# Antibody Fv variants against zebrafish TBCC domain-containing protein 1

The target is TBCC domain-containing protein 1 (tbccd1) from Danio rerio.

Target sequence (residues cited without a prefix): PPGSRLVLMSQVCKQTLAKDSEKLNDVNIKLHRCSEAFIYLLSPLWSVTLDKCRNSTLVLGPVRTSVHIQSCENVRVVCVAGRLTIGGSFNCTIHSLTPTRPLLLPGNASLTLGPFHTQYPTLEDHMASAGLAVVPNLWNQPLLFGV

Starting Fv (heavy chain H: and light chain L:, each numbered sequentially): VH: QVQLVQSGAEVKKPGASVKVSCKASGYTFTRYAMNWMRQAPGQGLEWMGWISPIFYDEFYADKFQGRVTFTLDTSISTAYMELSRLRSDDTAVYYCARDYGYVKWEFDYWGQGTLVTVSS VL: DVVMTQSPLSLPVTLGQPASISCRSSQSLVNTDGKTYLHWYLQKPGQSPQLLIYKVSNRDSGVPDRFSGSGSGTDFTLKISRVEAEDVGVYYCMQGNQWPYTFGQGTKLEIK

A model of the two together, with the target as the first chain:
């Protein structure tokens, strides 16, 4: 069933990790302590958490529910997501398409928000399957919470 | 049919720069990454890094960081590698190679190679 | 850097006989995705390298079935069951597990 599986990707370092398999459709992804990596997860996903990642680039297929970025440093994230939450993160750049206001929790510094700017051959199909095919982009309307 | 056609041989003096082009045809240029390798005369292969028009990413092996720049011109399906501050040990045949899929390392098509000779 | 060591570096073989090339990595090539990114290339005289075997044992399109790859972890082998004249060239193993991506020194196969 959608959203019932968790895939943990821990300590991905100094490499490119790419997955575009239908096996990742509608799973929850946790990326933990990844560093000096390029990570491309090009499937429609249920949720994604980035925790304690550094010096890395993440390009995500459309995420139905939420992308949480916490305790990250020098990370670039490119995503389409239902919701976007960022906390405790330093010197990160997030390019997004999200129909809700990005939520900025305490502990962030030197964040750059920008609009989604990437495409790949199946992107539109993935956006449709994630329920994000025709939605407004509120990337530039962050909401500060607890700050 | 996939083809990667590189620019012609170059002779350079130490301290100069060289820019090698790699023109792609027979596939959708913006869906594949381009890798660069070199091979000194009589020696093995050395990976230099990659650039991707898919995700606007590039990576340079530490040995070349600060001296090499990869660029793309997607309007003419061409990748470029520029190496600066040339030394005699940069004499090599330089190759571009297409990365199979998004992020493989299974270089499925290679350019013909470009000999760069650095001599005083 | 992951060091890739090939042996032998020179391999004279009689036509029709088997050949075997060894490749050892200084650390495991098993990626976090569970796949092993060890590849074999052939560079025929005067040509660019061409992919033979990817991810240990998978033959690239058009590669004859006399070529086979095996191994795991840090130790890998390329075998040619019956060497033909067109097999002459330098064979390289390569790891694509983590950067910098690195090649072995090459094994020059010749017909004696």
């Amino acid at each position: 069933p959608p959203g019932s599986r968790l895939v943990l990707m821990s300590q991905v370092c100094k490499q490119t990790l790419a997955k575009d398999s239908e096996k990742l459709n509608d799973v929850n992804i946790k990326l933990h302590r990844c560093s000096e990596a390029f990570i491309y997860l090009l499937s429609p996903l249920w949720s994604v958490t980035l925790d304690k990642c550094r010096n890395s680039t993440l390009v995500l297929g459309p995420v139905r529910t939420s992308v949480h970025i916490q305790s990250c440093e020098n990370v670039r994230v490119v995503c389409v997501a239902g919701r976007l939450t960022i906390g405790g993160s330093f010197n990160c750049t997030i390019h997004s398409l999200t129909p809700t206001r990005p939520l900025l929790l305490p502990g962030n510094a030197s964040l750059t928000l920008g609009p989604f700017h990437t495409q790949y051959p199946t992107l539109e199909d993935h956006m449709a399957s994630a329920g994000l095919a025709v939605v407004p982009n509120l990337w530039n309307q962050p909401l500060l919470f607890g700050v | 049919q996939v083809q990667l056609v590189q620019s012609g041989a170059e002779v350079k003096k130490p301290g100069a720069s060289v820019k090698v082009s790699c023109k792609a045809s027979g596939y959708t240029f913006t869906r594949y990454a381009m890798n660069w390798m070199r091979q000194a005369p009589g020696q093995g292969l050395e990976w230099m890094g990659w650039i991707s028009p898919i995700f606007y990413d590039e990576f340079y092996a530490d040995k070349f960081q600060g001296r090499v720049t990869f660029t793309l011109d997607t309007s003419i399906s061409t990748a470029y590698m520029e190496l600066s501050r040339l030394r005699s040990d940069d004499t090599a045949v330089y190759y571009c190679a297409r990365d199979y899929g998004y992020v493989k390392w299974e270089f499925d098509y290679w350019g013909q190679g470009t000999l760069v000779t650095v001599s005083s | 850097d992951v060091v890739m060591t090939q042996s032998p570096l020179s391999l004279p073989v009689t036509l029709g006989q088997p050949a075997s090339i060894s490749c050892r990595s200084s650390q495991s090539l098993v990626n976090t995705d569970g796949k092993t990114y060890l590849h074999w290339y052939l560079q025929k005289p005067g040509q660019s390298p061409q992919l033979l075997i990817y991810k240990v044992s998978n033959r690239d399109s058009g590669v004859p079935d006399r070529f086979s790859g095996s191994g795991s972890g840090t130790d890998f082998t390329l075998k040619i069951s019956r060497v033909e004249a067109e097999d002459v060239g330098v064979y390289y193993c390569m790891q694509g597990n983590q950067w910098p991506y690195t090649f072995g020194q090459g094994t020059k196969l010749e017909i004696k």

Every structure and binding outcome here is predicted by computation, and none is measured.

## Variant 1: L:N31L and L:N97H

In the starting design, L:N31 of CDR-L1 hydrogen-bonds to target Q15, and L:N97 of CDR-L3 only grazes K14 and Q15. With leucine and histidine in their respective places, the predicted call is much weaker binding.

The Fv has no reliable placement on the target. Leucine cannot make the side-chain hydrogen bond, which may contribute, but the bulkier histidine could also be responsible. The starting sequence remains the working design.

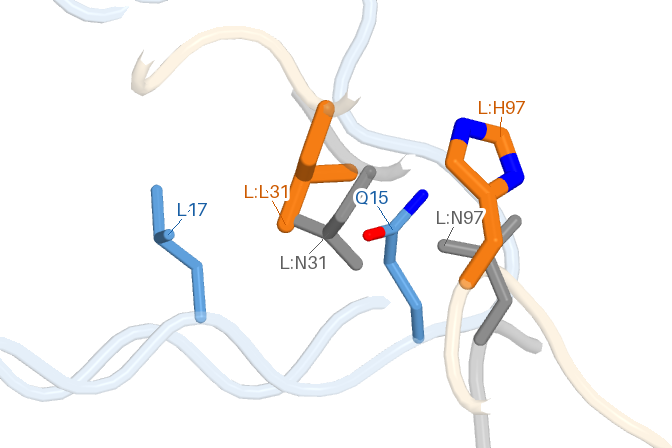
L:N31L and L:N97H near target Q15 and L17, with old side chains gray, new ones orange and target residues blue. Dashes in these pictures mark polar contacts in a single prediction; some don't hold up in repeat predictions, and the text doesn't count them.

## Variant 2: H:Y102L and L:T32N

H:Y102 in CDR-H3 rests against target L42, while L:T32 in CDR-L1 brushes V12, Q15 and L17. Once both edits are in the sequence, affinity is expected to be about the same.

H:L102 leans on Y40 instead, and L:N32 hydrogen-bonds to Q15 and contacts L17. Elsewhere, H:F55 loses its backbone hydrogen bond to R76, and L:W99 its packing against K14. The gains and losses plausibly cancel, and neither edit is kept.

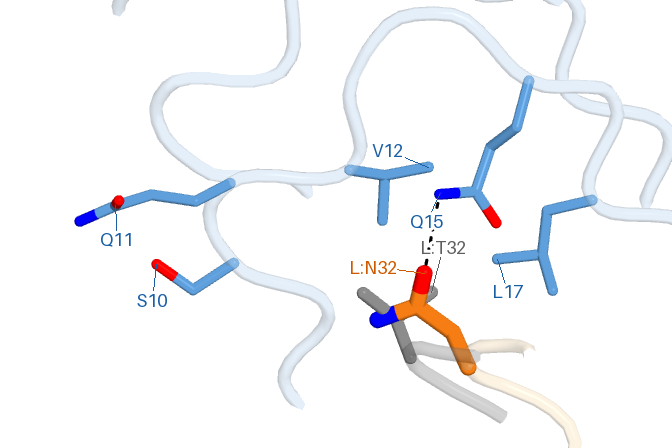
L:T32N with target V12, Q15 and L17.

## Variant 3: L:N97V and L:W99E

L:N97 has only glancing contact with the target. Its CDR-L3 neighbor L:W99 makes a backbone-to-backbone hydrogen bond with K14 and lies against K14, Q15, T16 and F38. As modelled, this variant may well bind far less tightly than the working design.

No dependable complex emerges. Replacing a broad indole with a carboxylate beside F38 is a likely cause, although the valine's effect cannot be separated out. Both edits are dropped.

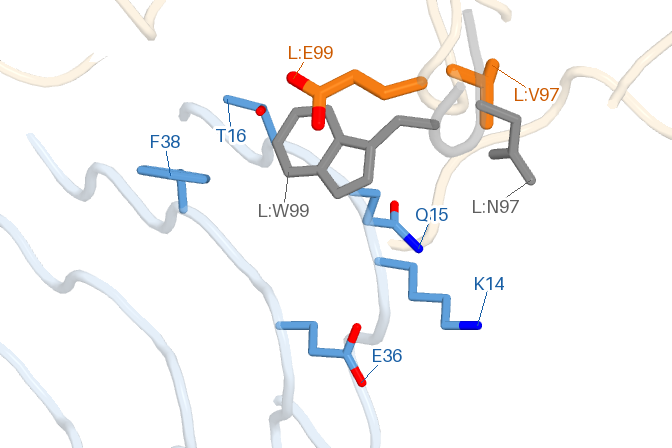
L:W99E and L:N97V with target K14, Q15, T16, E36 and F38.

## Variant 4: L:N97T and L:Q98Y

In CDR-L3, L:N97 skims target K14 and Q15, and L:Q98 sits against K14. Under these edits, predicted binding is improved.

L:T97 stays peripheral, while L:Y98 contacts both K14 and Q15 and hydrogen-bonds to Q15. In CDR-L1, L:N31 moves its hydrogen bond from Q15 to the T16 backbone, and L:T32 gains a backbone hydrogen bond to Q15. Tyrosine offers both a flat surface and a polar group, and the pair may seat the light chain better along this target strand. Both edits enter the working design.

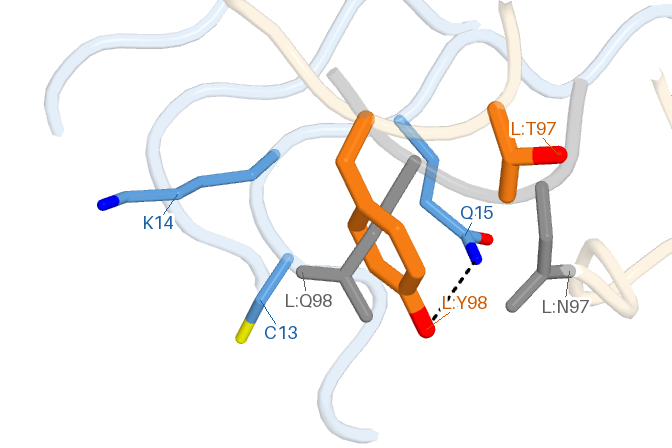
L:Q98Y and L:N97T with target C13, K14 and Q15.

## Variant 5: L:T32M and L:Y98A

L:T32 now touches target V12 and L17 and hydrogen-bonds to Q15 through backbone and side chain. L:Y98 covers K14 and Q15 and also bonds to Q15. What these edits do to modelled binding is weaken it sharply.

The binding mode becomes uncertain. Methionine lacks threonine's hydroxyl and alanine removes the whole phenol, so the variant probably loosens the hold on Q15 from two loops at once. The working design stands.

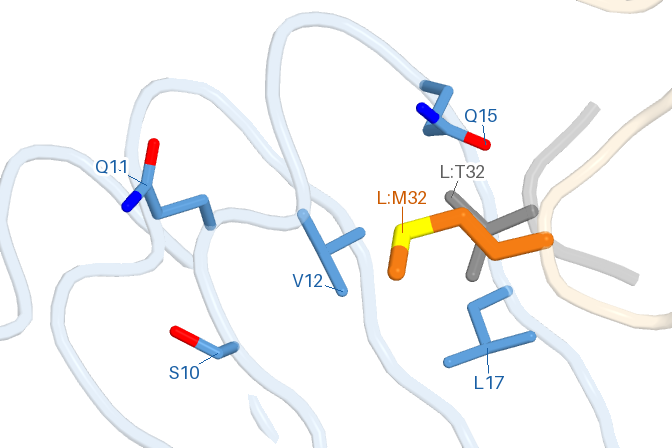
L:T32M beside target V12, Q15 and L17.

## Variant 6: H:W50M and L:T97N

H:W50 in CDR-H2 lies against target F38. L:T97, which returns to its starting asparagine, lightly touches K14, Q15 and T16. Should these edits be made, recognition of the target is predicted to deteriorate severely.

There is no trustworthy complex to inspect. Since the starting design docks with L:N97, suspicion falls more on losing the aromatic contact with F38, though this pair does not isolate it. Neither edit is carried forward.

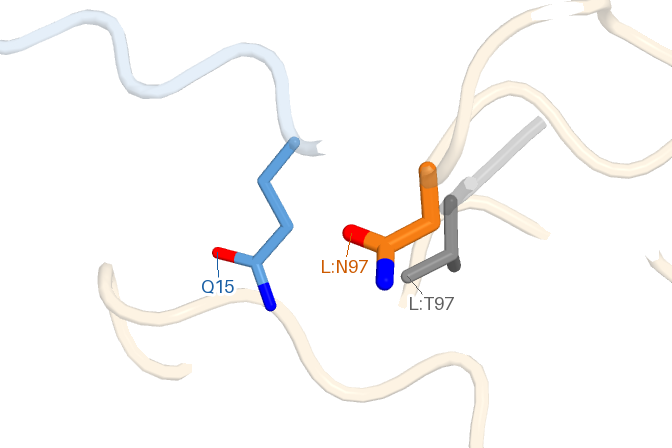
L:T97N near target Q15.

## Variant 7: H:F55Y and L:N31Y

H:F55 in CDR-H2 nestles among target Y40, L42, V59 and T118, with a backbone hydrogen bond to R76. L:N31 bonds to the T16 backbone. For tyrosine at both sites, the predicted call is reduced binding.

The Fv docks differently. H:Y55 contacts A18 and K19 and bonds to the A18 backbone, while L:Y31 contacts K23 and bonds to the backbones of E22 and K23. An added hydroxyl may suit the largely nonpolar H:F55 site poorly, or tyrosine may be too long at L:31. Both edits are set aside.

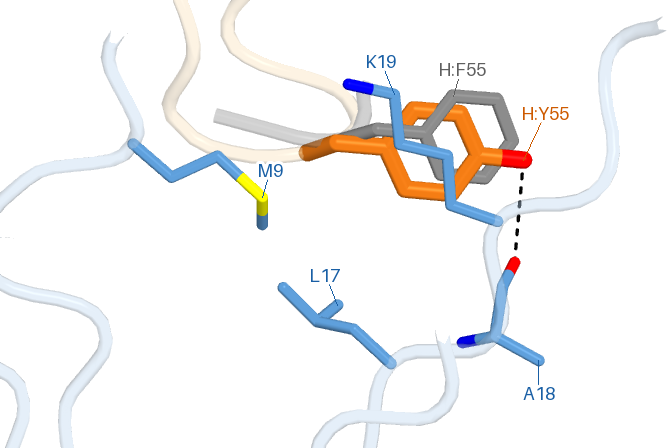
H:F55Y with target M9, L17, A18 and K19, the old binder laid onto the new pose.

## Variant 8: H:W50F and L:N31Q

H:W50 contacts target F38, and L:N31 hydrogen-bonds to the T16 backbone. Once these two conservative edits are in place, computed affinity is far lower.

The Fv finds no convincing position. Phenylalanine may fill too little of the tryptophan's space, or glutamine's extra methylene may misplace the amide. Keeping the chemical class is apparently not enough at one or both sites. The working design is unchanged.

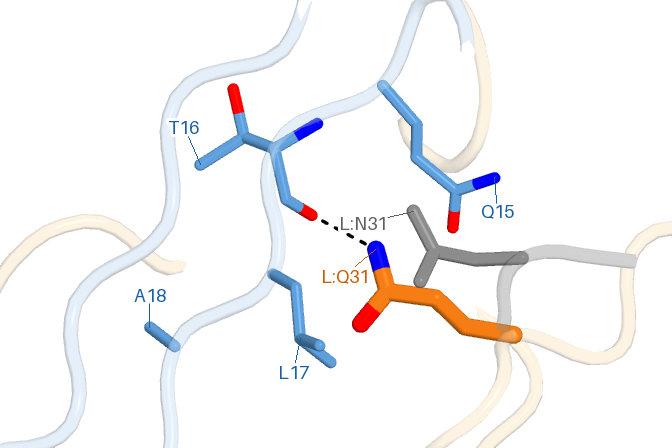
L:N31Q with target Q15, T16, L17 and A18.

## Variant 9: H:F59K and L:N31H

H:F59 in CDR-H2 only grazes target F38 in the working design, and L:N31 holds the T16 backbone. As modelled, this variant may well bind more tightly than the working design.

L:H31 keeps that hydrogen bond and adds packing against Q15 and L17, while H:K59 settles against F38. Three interactions lapse: H:F55 with T118, H:Y56 with target H117, and the L:T32 backbone bond to Q15. A compact polar ring and lysine's flexible hydrocarbon stem may outweigh these losses, though their shares are unknown. Both edits join the working design.

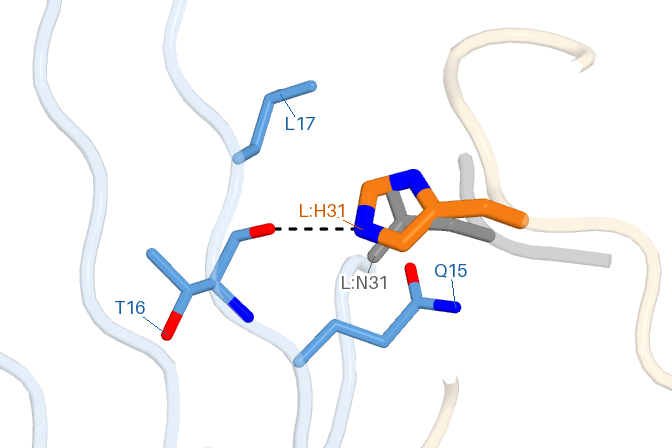
L:N31H with target Q15, T16 and L17.

## Variant 10: L:W99N

L:W99 now lies against target K14, Q15 and E36 and still pairs with the K14 backbone. Predicted binding under L:W99N is impaired.

Asparagine retains only the K14 contact and backbone bond. H:D57 loses its F38 contact and R76 salt bridge, and H:Y56 loses T118. In exchange, H:R31 reaches P121, H:F55 regains T118, and L:T32 recovers its backbone bond to Q15. The small amide probably covers too little target surface. The working design keeps its tryptophan.

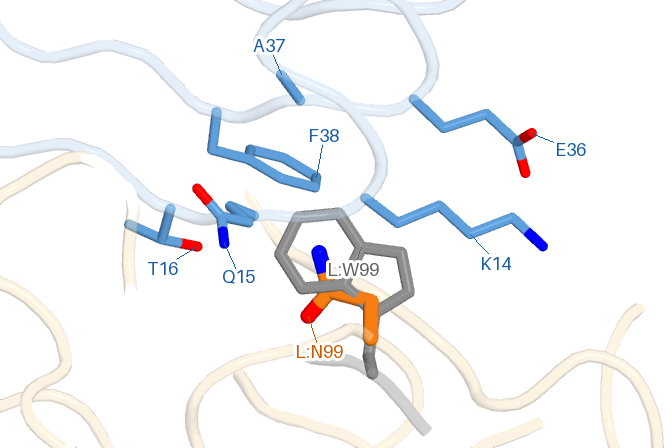
L:W99N with target K14, Q15, T16, E36 and F38.

## Variant 11: L:W99Y

The same tryptophan, touching target K14, Q15 and E36, becomes tyrosine. What this edit does to computed binding is strengthen it.

L:Y99 preserves the K14 backbone bond, fits against K14, Q15 and F38, and adds a hydrogen bond to T16. H:F55 regains T118 and H:Y102 picks up Y40, although H:D57 loses its salt bridge to R76. Tyrosine seems to supply the aromatic surface that asparagine and glutamate lack, along with a polar tip suited to T16. The working design takes this edit.

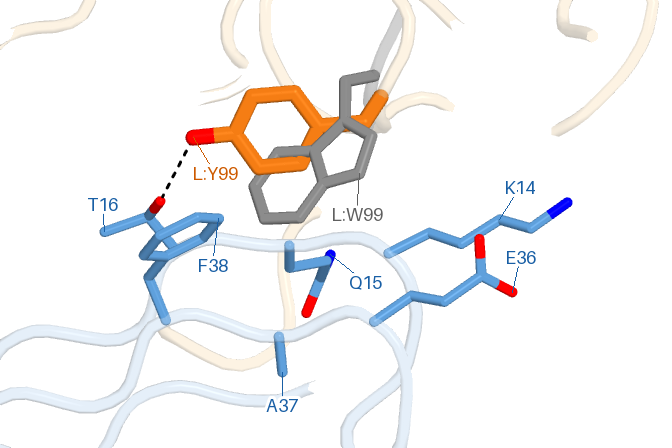
L:W99Y with target K14, Q15, T16, E36 and F38.

## Variant 12: H:W50K

The indole of H:W50 rests on target F38. Should lysine replace it, recognition is expected to deteriorate greatly.

No credible complex forms, and here a single edit is responsible. Together with the methionine and phenylalanine variants, this suggests that the site needs tryptophan's large, rigid ring system, even though lysine is accepted beside F38 at H:59. The edit is discarded.

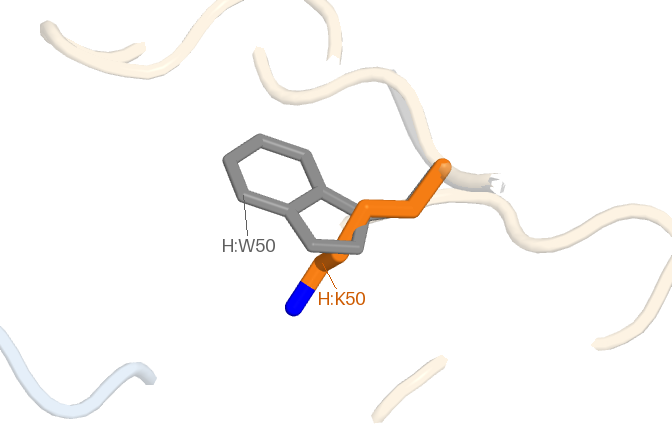
H:W50K, with the old binder laid onto the new pose and no target residue close enough to draw.

## Variant 13: H:F55I and H:Y56E

H:F55 contacts target Y40, L42, V59 and T118 and makes a backbone hydrogen bond to R76. Beside it, H:Y56 covers target loop residues H117 and T118. The predicted call for this pair is greatly reduced binding.

H:I55 touches V78, H117 and T118, and H:E56 makes no lasting contact. H:I54 gains Y40 and a backbone hydrogen bond to T118, and H:R31 reaches P121. These additions apparently cannot replace two aromatic rings spread across the target's strands and loops. Neither edit is kept.

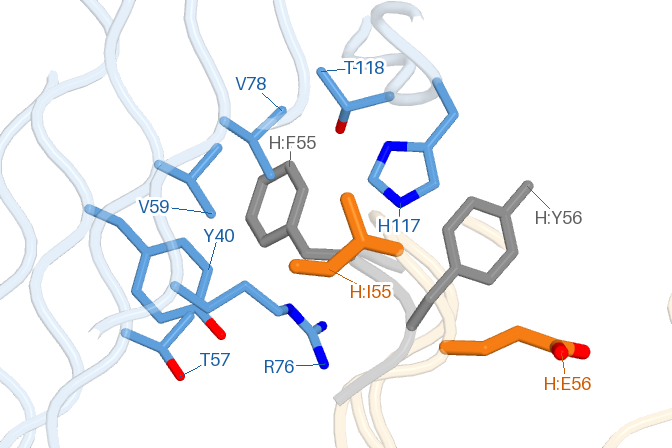
H:F55I and H:Y56E with target Y40, V59, R76, V78, H117 and T118.

## Variant 14: H:Y102K

H:Y102 in CDR-H3 spans target A18, Y40 and L42. Once lysine is in the sequence, predicted affinity is much lower.

The Fv has no well-defined placement. Leucine is tolerated here alongside L:T32N in variant 2, so charge on a nonpolar patch is a likelier problem than loss of the ring alone. The working design retains tyrosine.

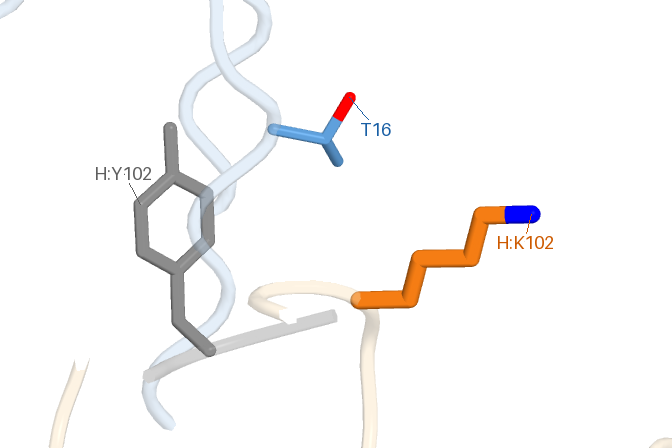
H:Y102K with target T16, the old binder laid onto the new pose.

## The final design and what the target favors

The best design is variant 11, carrying H:F59K, L:N31H, L:N97T, L:Q98Y and L:W99Y. It is predicted to bind far better than the start, with a confidently modelled interface.

Final sequence: VH: QVQLVQSGAEVKKPGASVKVSCKASGYTFTRYAMNWMRQAPGQGLEWMGWISPIFYDEKYADKFQGRVTFTLDTSISTAYMELSRLRSDDTAVYYCARDYGYVKWEFDYWGQGTLVTVSS VL: DVVMTQSPLSLPVTLGQPASISCRSSQSLVHTDGKTYLHWYLQKPGQSPQLLIYKVSNRDSGVPDRFSGSGSGTDFTLKISRVEAEDVGVYYCMQGTYYPYTFGQGTKLEIK

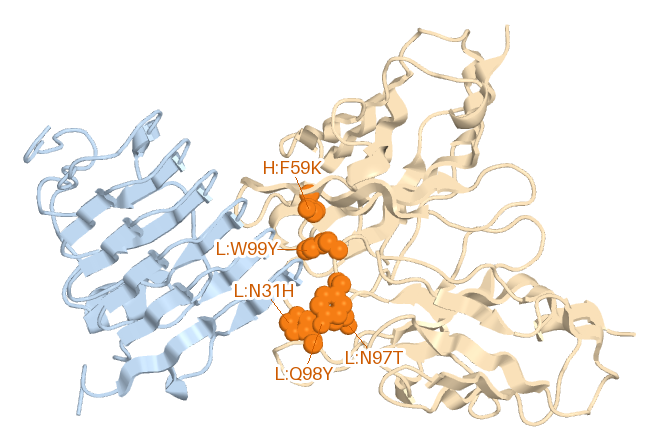
The whole final complex, with the target pale blue, the binder pale orange and side chains that differ from the start as orange spheres.

Along target K14 to L17, the predictions favor light-chain residues that combine packing with hydrogen bonding. The clearest case is tyrosine at L:99, which pairs with the K14 backbone, bonds to T16 and reaches F38. Histidine at L:31 and tyrosine at L:98 fit the same stretch, though each arrives with a second edit. A small polar residue at L:32 supplies a hydrogen bond to Q15.

On the heavy chain, the predictions favor large hydrophobic surfaces: H:W50 on F38, H:F55 among Y40, L42 and V59, H:Y56 on target H117 and T118, and H:Y102 across A18, Y40 and L42. H:D57 bonds to Y40, H:K59 flanks F38 and H:W105 contacts T16, but none is tested alone. Framework residue H:D62 sits near the like-charged E36, with unknown effect.

The predictions argue against lysine at H:50 or H:102 and asparagine at L:99. With less certainty, because the edits come in pairs, they also disfavor other replacements of H:W50, tyrosine or isoleucine at H:55, glutamate at H:56 or L:99, and leucine, glutamine or tyrosine at L:31. The same caution applies to stripping the polar groups around Q15 from L:32 and L:98.